Scientist: How can an antibody grip a surface where acidic and basic side chains sit side by side, with only small hydrophobic patches between them? That is the problem on this anti-sigma factor antagonist from Candidatus Paracaedibacteraceae.

The target sequence is: MNYTCKTVGDAVIIDIKGRLTFADYSQFRELTELFTENKSRECQLNLNDLEFIDSAGLGMLLIARDKMRMQDGEVTLRGAHGQVKKMLDLGHFSSLFRVE

The starting Fv, numbered sequentially along each chain, is: VH: QVQLTESGPGLVAPSQSLSITCTVSGFSGSGLLVHWVRQPPGKGLEWLVVIYSLDTKYYNSALKSRLSISKDNSKSQVFLKMNSLQTDDTAMYYCARGFTLAYWGQGTTLTVSS VL: DIELTQSPATLSVTPGDSVSLSCRASQSVGDYLHWYQQKSHESPRLLIKYATTLESGIPSRFSGSGSGTDFTLSINSVETEDFGMYFCQQSKTGVPTFGGGTKLEIK

Structure prediction before any mutation:
């Protein structure tokens, strides 16, 4: 997993690239710590450049959503396509997220 | 604590424009995620428009041609404008903050009458 | 836009009764469904967020249930201060919408 992060006030824009699997857990956890450090209340999580996600990756997205909710914020998913969109659509998982 | 205060003209003639301001206090310099919601007398809540911290805006589709929203982050103010007012635009106008609308102003009454 | 249908429109009860209020969404909103109370001449007050989570300071006699399209607000042993309007609202998308409301009134 590679990512870029941009902060605008209490909003954060994150672009995730490559693959999101269990191997990325430590890096993804560090990414979510930015929510607390920046006191973020709004996160755009852009998946346009994400090519692959597995069930562990889906669980990580849910952890990010829950962490943001604990500080009265929200994560919005954008740009899922291909395999990633198919995984989000399986088992109604996409219904667990705010999407735009 | 966080407070929202609406200020507006109170009484406006038909065909004129509404301008109301939401002033947000008790926040540390953070973005203004603000909704406008109105309530006609004796009726339910009607969502009008939102502006997000990232300046994305969404509008009630039935009213979009008459609505505009803007903000001034340095003053912690959000501005609603509604054009071509009619008597059925008479309502209490609220601003509210957040994704879960946990903070509401006390509202400002707009009466549209000749 | 996602339509929210609340039922019943009016519910007449005696203090001490337990009641349930319904909200149905025209399409799935997951758990992005929130409940508000509005008393006469007051601004709305958030009661329940994300279908089931009680807002801080709200009495435990209030509870929420449901997900997807069908949601319920329950009040166990209604008290006199509970009479007023109740609205559901969805935040699944950038265009939130409110239900038409349920009036809870004394019988």
């Amino acid at each position: 997993m590679n990512y870029t992060c941009k902060t605008v006030g209490d909003a954060v824009i994150i672009d995730i690239k490559g693959r999101l699997t269990f191997a990325d857990y430590s890096q993804f956890r560090e990414l979510t710590e930015l929510f607390t450090e920046n006191k973020s209340r709004e996160c755009q999580l852009n998946l346009n450049d994400l090519e692959f996600i597995d069930s562990a990756g889906l669980g990580m997205l849910l952890i990010a959503r829950d962490k943001m909710r604990m500080q009265d914020g929200e994560v919005t998913l954008r740009g899922a396509h291909g395999q990633v969109k198919k995984m989000l659509d399986l088992g109604h998982f996409s219904s667990l997220f705010r999407v735009e | 604590q966080v407070q929202l205060t609406e200020s507006g003209p109170g009484l406006v003639a038909p065909s004129q424009s509404l301008s109301i301001t939401c002033t947000v206090s008790g926040f540390s310099g953070s973005g203004l995620l603000v909704h406008w919601v109105r309530q006609p007398p004796g009726k339910g809540l009607e969502w009008l428009v939102v502006i997000y911290s990232l300046d994305t805006k969404y509008y009630n589709s039935a009213l979009k041609s008459r609505l505009s929203i803007s903000k001034d982050n340095s003053k912690s103010q959000v501005f609603l404008k509604m054009n071509s007012l009619q008597t059925d635009d008479t309502a209490m106008y609220y601003c509210a903050r957040g994704f879960t609308l946990a903070y509401w102003g006390q509202g400002t009454t707009l009466t549209v009458s000749s | 836009d996602i339509e929210l249908t609340q039922s019943p429109a009016t519910l007449s009860v005696t203090p001490g009764d337990s009641v349930s209020l319904s909200c149905r969404a025209s399409q799935s909103v997951g758990d992005y469904l929130h409940w508000y109370q509005q008393k006469s001449h007051e601004s709305p007050r958030l009661l329940i967020k994300y279908a089931t989570t009680l807002e801080s300071g709200i009495p435990s006699r209030f509870s929420g249930s449901g997900s997807g399209t069908d949601f319920t607000l329950s009040i166990n042993s209604v008290e006199t201060e509970d009479f007023g309007m109740y609205f559901c609202q969805q935040s699944k998308t950038g265009v939130p919408t409110f239900g038409g409301g349920t009036k809870l009134e004394i019988k």

Colleague: Each charge that suits one target residue risks repelling its neighbor. Every structure here, and every gain, loss or tie, is computed rather than measured.

Scientist: What happens with heavy-chain Y52W+S53V and light-chain Y50H?

Colleague: Predicted affinity falls sharply. In heavy-chain CDR-H2, Trp52 loses tyrosine's hydrogen bond to target Arg98, and Val53 trades bonds to target Glu42 for nonpolar contact. Light-chain His50 still bonds to target Glu74. Lost polar pairing may matter, but no replacement is isolated.

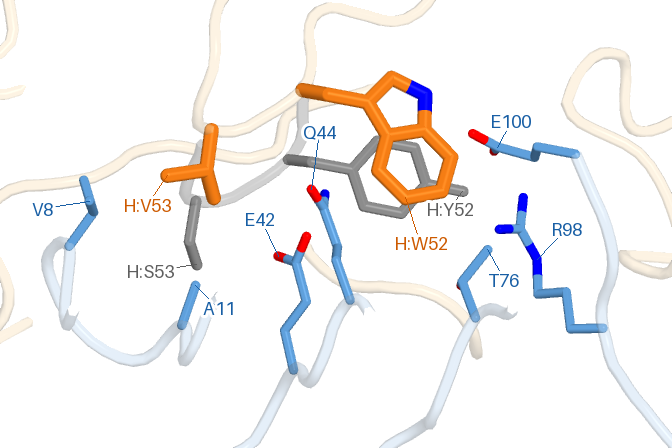
Heavy-chain Y52W+S53V near target Glu42, Arg98 and Glu100, with old side chains gray, new ones orange and target residues blue. Only one of the repeated predictions is pictured each time, with dashes for its possible hydrogen bonds; the text follows the consensus of the predictions, so the two can differ.

Scientist: And heavy-chain G31N+F99W with light-chain Y50K?

Colleague: This variant is expected to reduce affinity greatly, and it cannot be placed reliably. Heavy-chain Phe99, in CDR-H3, lay against target Glu42, Glu74 and Arg98, while light-chain Tyr50 touched target Arg69. Tryptophan might crowd the first site, and lysine might repel Arg69.

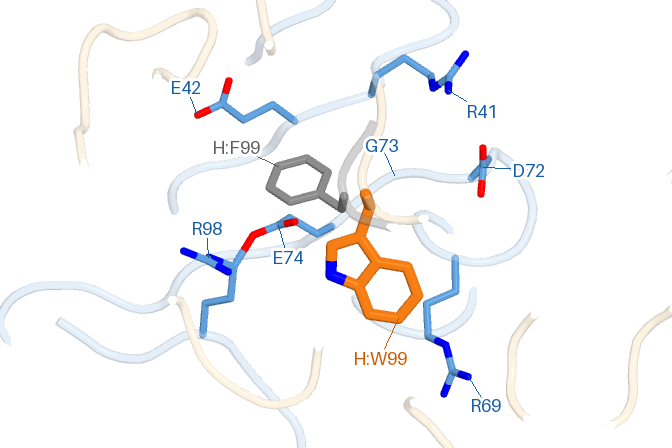
Heavy-chain F99W among target Glu42, Glu74 and Arg98.

Scientist: What about heavy-chain Y52S alone?

Colleague: Predicted affinity rises, making this the incumbent. Serine gives up the ring's contacts with target Arg98 and takes over a hydrogen bond to target Glu42 from heavy-chain Ser53. Heavy-chain Tyr58 now rests against target Glu100, so removing the ring may let the loop settle better.

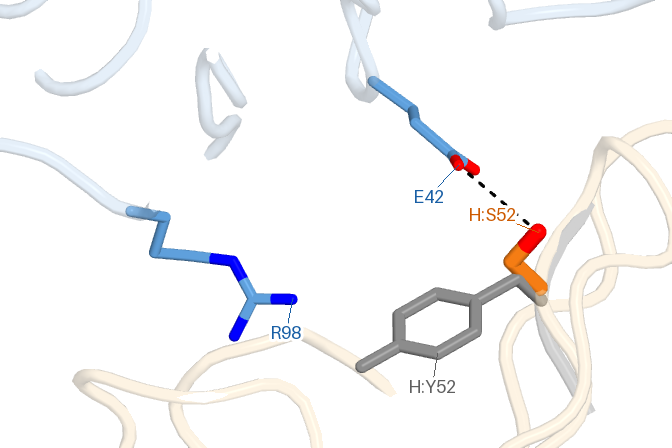
Heavy-chain Y52S beside target Glu42 and Arg98.

Scientist: From there, heavy-chain G31N+S52R?

Colleague: Predicted affinity is essentially unchanged, so Ser52 stays. Heavy-chain Asn31 bonds to target Asp10, and heavy-chain Arg52 forms salt bridges with target Glu42 and Glu100. However, it also approaches target Arg98, and light-chain Tyr32 loses target Glu74, which may cancel the gains.

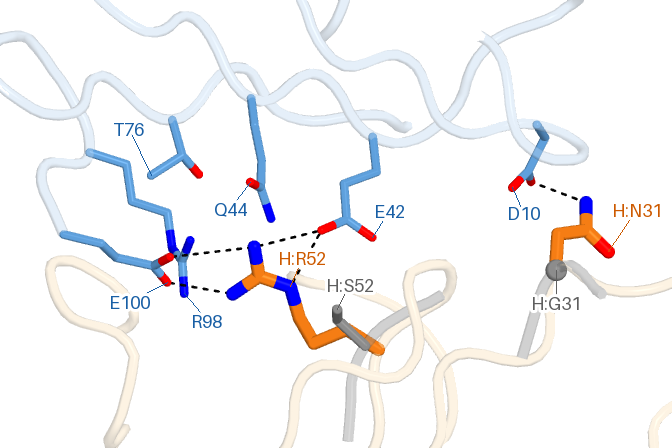
Heavy-chain G31N+S52R near target Asp10, Glu42, Arg98 and Glu100.

Scientist: How does heavy-chain F99V fare with light-chain S91G?

Colleague: The pair is expected to reduce affinity. Valine touches target Gly73 and Glu74 but no longer reaches Glu42 or Arg98. In CDR-L3, light-chain position 91 loses its backbone hydrogen bond to target Arg98. A looser hold on that arginine is a plausible cause.

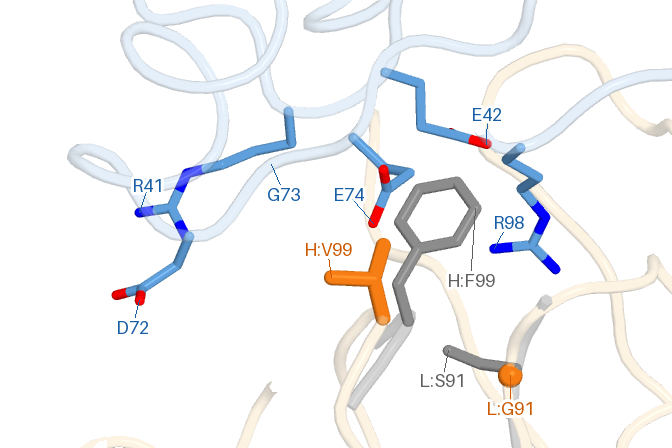
Heavy-chain F99V and light-chain S91G around target Glu42, Glu74 and Arg98.

Scientist: Suppose we take heavy-chain L54E with light-chain S91I.

Colleague: Predicted affinity falls steeply, with no dependable binding arrangement. Heavy-chain Leu54 covered target Val8, Ala11 and Ile13, beside Glu42. Glutamate could be repelled there, or the branched isoleucine could disturb the light-chain backbone bond to target Arg98.

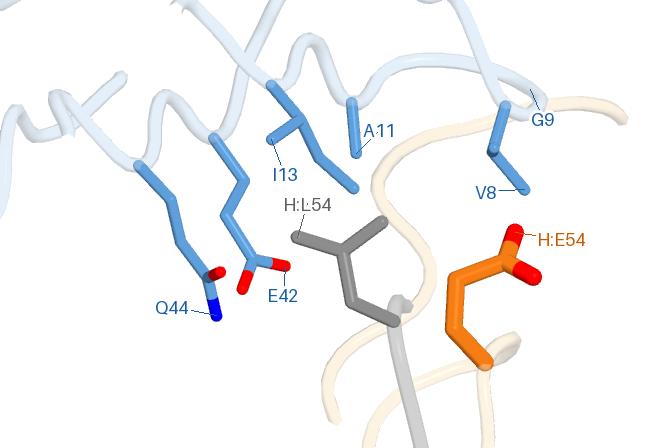
Heavy-chain L54E, overlaid on the earlier pose, near target Val8, Ile13 and Glu42.

Scientist: And heavy-chain L54D+F99Y with light-chain K92L?

Colleague: These are expected to enhance affinity, and all three enter the incumbent. Heavy-chain Asp54 sheds much of leucine's nonpolar contact but bonds to target Gln44 and forms a salt bridge with Arg78, despite nearby Glu42. Heavy-chain Tyr99 keeps phenylalanine's contacts. Light-chain Leu92 swaps bonds to the target backbone at Ser94 and Phe97 for backbone pairing with Val99. The credit cannot be divided.

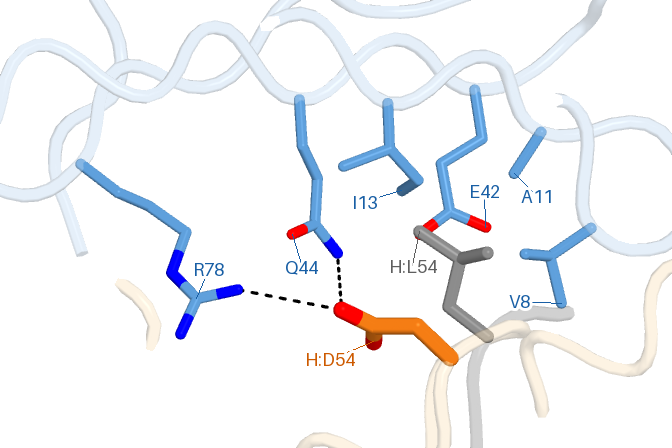
Heavy-chain L54D among target Ile13, Glu42, Gln44 and Arg78.

Scientist: What does light-chain G94L do?

Colleague: It brings a large fall in predicted affinity. Glycine only grazed target residues 98 to 100. Leucine presses against target Glu100, and heavy-chain Tyr58 loses its packing there. Perhaps the bulk displaces a better partner, or CDR-L3 needs glycine's flexibility.

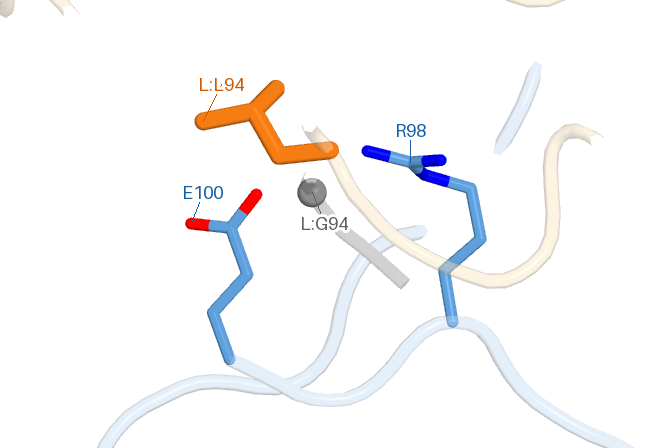
Light-chain G94L beside target Arg98 and Glu100.

Scientist: What about heavy-chain D54N with light-chain D31G?

Colleague: Predicted affinity falls a long way, and the complex becomes uncertain. Both replacements remove a negative charge from a salt bridge, to target Arg78 and Arg69 respectively. This variant cannot say which matters more.

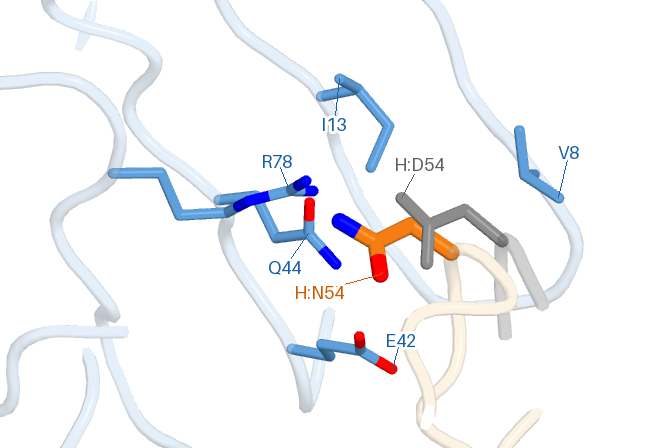
Heavy-chain D54N, overlaid on the earlier pose, near target Gln44 and Arg78.

Scientist: And heavy-chain G98R with light-chain S28K?

Colleague: Predicted affinity rises, and both are carried forward. Where glycine made no lasting contact, heavy-chain Arg98 forms a salt bridge with target Asp10 and lies against target Arg41, despite their like charges. Light-chain Lys28 gives up serine's hydrogen bonds to target Ser95. The new bridge is the likelier benefit, though it is not isolated.

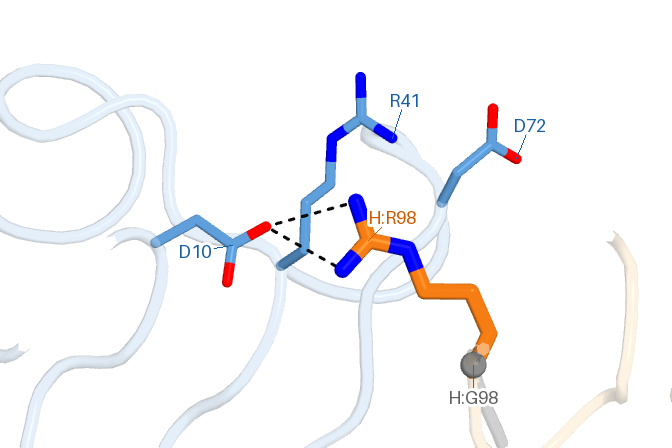
Heavy-chain G98R near target Asp10, Arg41 and Asp72.

Scientist: How about heavy-chain D54T with light-chain Y50F+L92T?

Colleague: The combination is expected to reduce affinity severely, leaving no trustworthy pose. Heavy-chain Thr54 lacks the charge that paired with target Arg78, and light-chain Phe50 lacks the hydroxyl that suited target Glu74. Light-chain Thr92 also alters a residue touching target Ser95. Any could contribute.

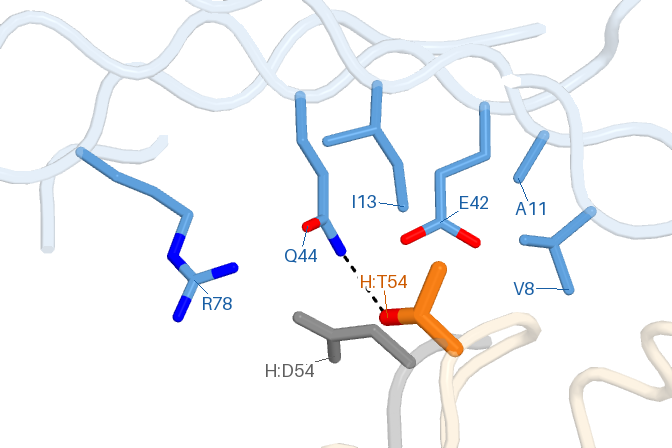
Heavy-chain D54T near target Glu42, Gln44 and Arg78.

Scientist: And heavy-chain T56N?

Colleague: Predicted affinity holds about level, so the incumbent stands. Asparagine makes fuller contact with target Arg78 than threonine did, but adds no hydrogen bond, which may be why it changes little.

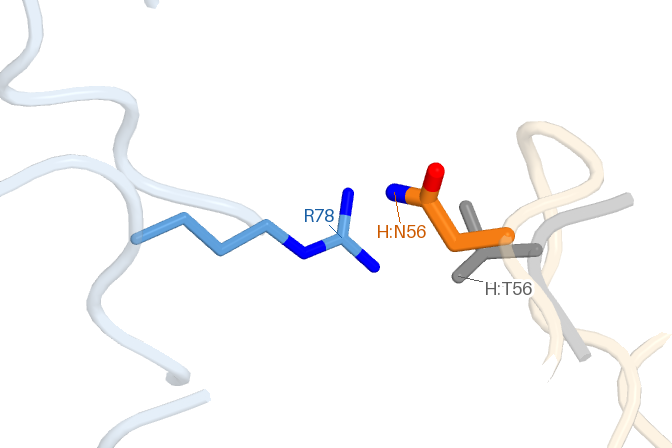
Heavy-chain T56N beside target Arg78.

Scientist: What happens with light-chain Y32A?

Colleague: Predicted affinity falls drastically, and no reliable complex emerges. This CDR-L1 tyrosine lies along target Leu96, Phe97 and Arg98, bonding to Arg69 and to the backbone of Leu96 and Arg98. Alanine's methyl group can replace neither ring nor hydroxyl.

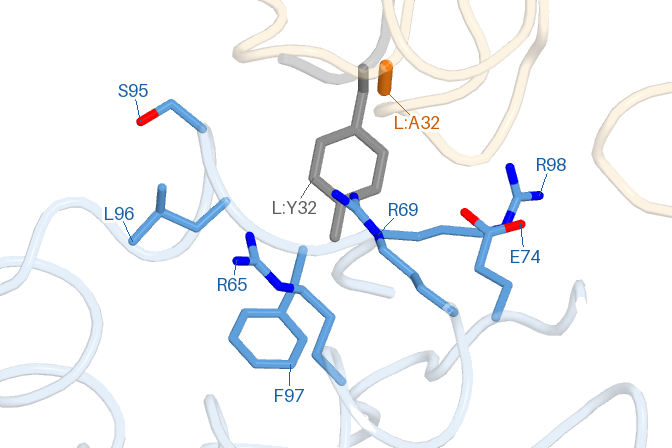
Light-chain Y32A facing target Arg69, Leu96, Phe97 and Arg98.

Scientist: What about heavy-chain S30G+L33V?

Colleague: That is expected to reduce affinity. Before and after, these CDR-H1 positions only skim the target, at Val8 and Gly9 and at Glu42 respectively. The contacts do not explain the loss.

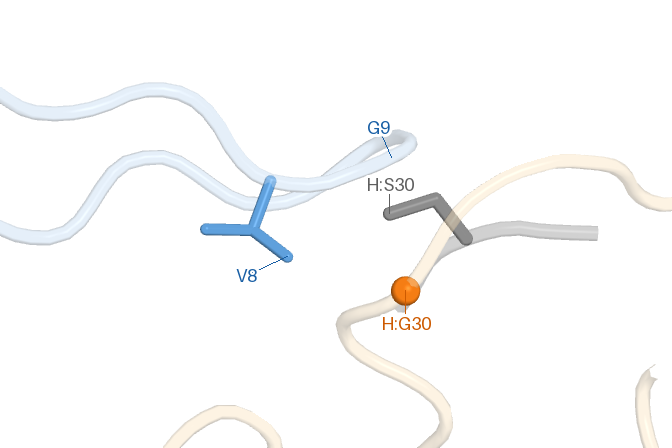
Heavy-chain S30G near target Val8 and Gly9.

Scientist: And light-chain D31G by itself?

Colleague: Predicted affinity falls heavily, again without a settled pose. Glycine removes the salt bridge to target Arg69 and may also loosen CDR-L1. This replacement could account for the earlier loss alongside heavy-chain D54N, so that variant says little about asparagine.

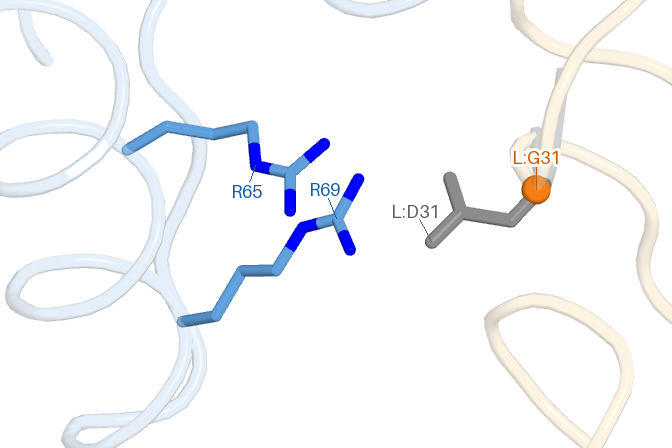
Light-chain D31G, overlaid on the earlier pose, near target Arg65 and Arg69.

Scientist: How does heavy-chain Y99L compare?

Colleague: It leaves predicted affinity much the same, and tyrosine is retained. Leucine loses a hydrogen bond to target Glu42 but still contacts Glu42, Glu74 and Arg98. Filling that space seems to matter more than having a ring or hydroxyl.

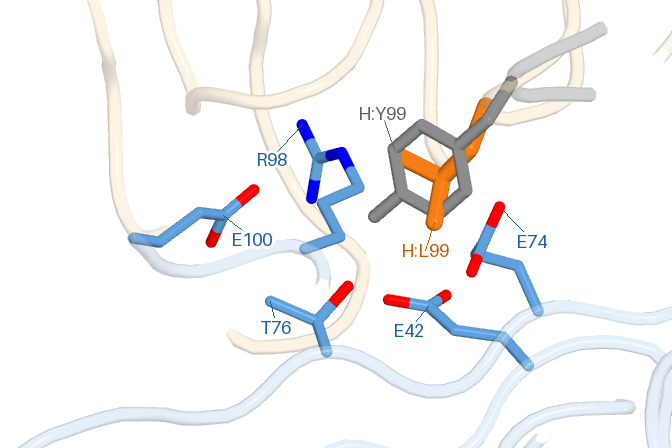
Heavy-chain Y99L among target Glu42, Glu74 and Arg98.

Scientist: And light-chain Y32W?

Colleague: Tryptophan is expected to reduce affinity greatly. It extends contact to target Arg65 and Glu74 and bonds to the backbone of Ser95 and Leu96, but loses tyrosine's bonds to Arg69 and the Arg98 backbone. Together with alanine, this suggests that tyrosine's particular geometry counts for more than contact area.

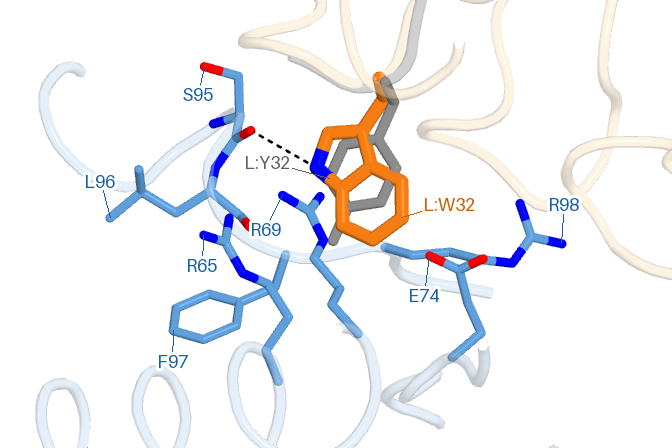
Light-chain Y32W near target Arg65, Arg69, Leu96 and Arg98.

Scientist: Which design comes out best overall?

Colleague: The incumbent with heavy-chain Y52S+L54D+G98R+F99Y and light-chain S28K+K92L. Its interface is confidently modelled, and its predicted affinity is far above the starting design's.

Its sequence is: VH: QVQLTESGPGLVAPSQSLSITCTVSGFSGSGLLVHWVRQPPGKGLEWLVVISSDDTKYYNSALKSRLSISKDNSKSQVFLKMNSLQTDDTAMYYCARRYTLAYWGQGTTLTVSS VL: DIELTQSPATLSVTPGDSVSLSCRASQKVGDYLHWYQQKSHESPRLLIKYATTLESGIPSRFSGSGSGTDFTLSINSVETEDFGMYFCQQSLTGVPTFGGGTKLEIK

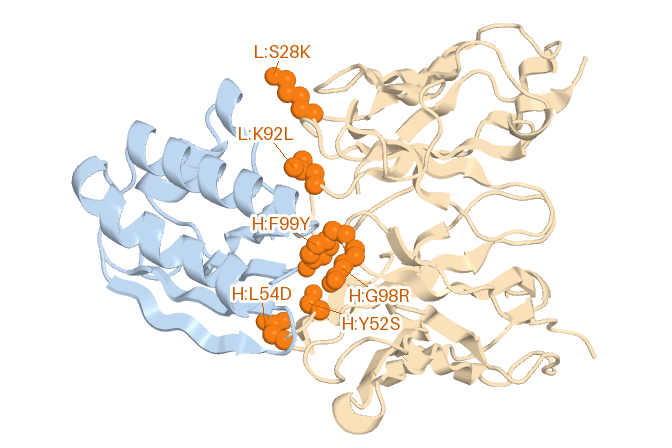
The final complex, with the target pale blue, the binder pale orange and side chains that differ from the start as orange spheres.

Scientist: So what does this target want from a binder?

Colleague: On the light chain, the predictions favor Tyr32 along target residues 96 to 98, Asp31 opposite target Arg69, and glycine at 94. Single replacements support each. Light-chain Tyr50 bonding to target Glu74, and backbone bonds from light-chain positions 91 to 93, complete that side of the model.

On the heavy chain, they favor serine over tyrosine at 52, and tyrosine or leucine at 99 to fill the space among target Glu42, Glu74 and Arg98. Heavy-chain Asp54 facing target Arg78 and heavy-chain Arg98 facing target Asp10 also look favorable, though each arrives with other replacements.

They argue against shrinking or enlarging light-chain Tyr32, stripping away light-chain Asp31, or putting bulk at light-chain 94. On a surface of such mixed charge, extra contacts can bring no predicted gain when existing partnerships are lost in exchange.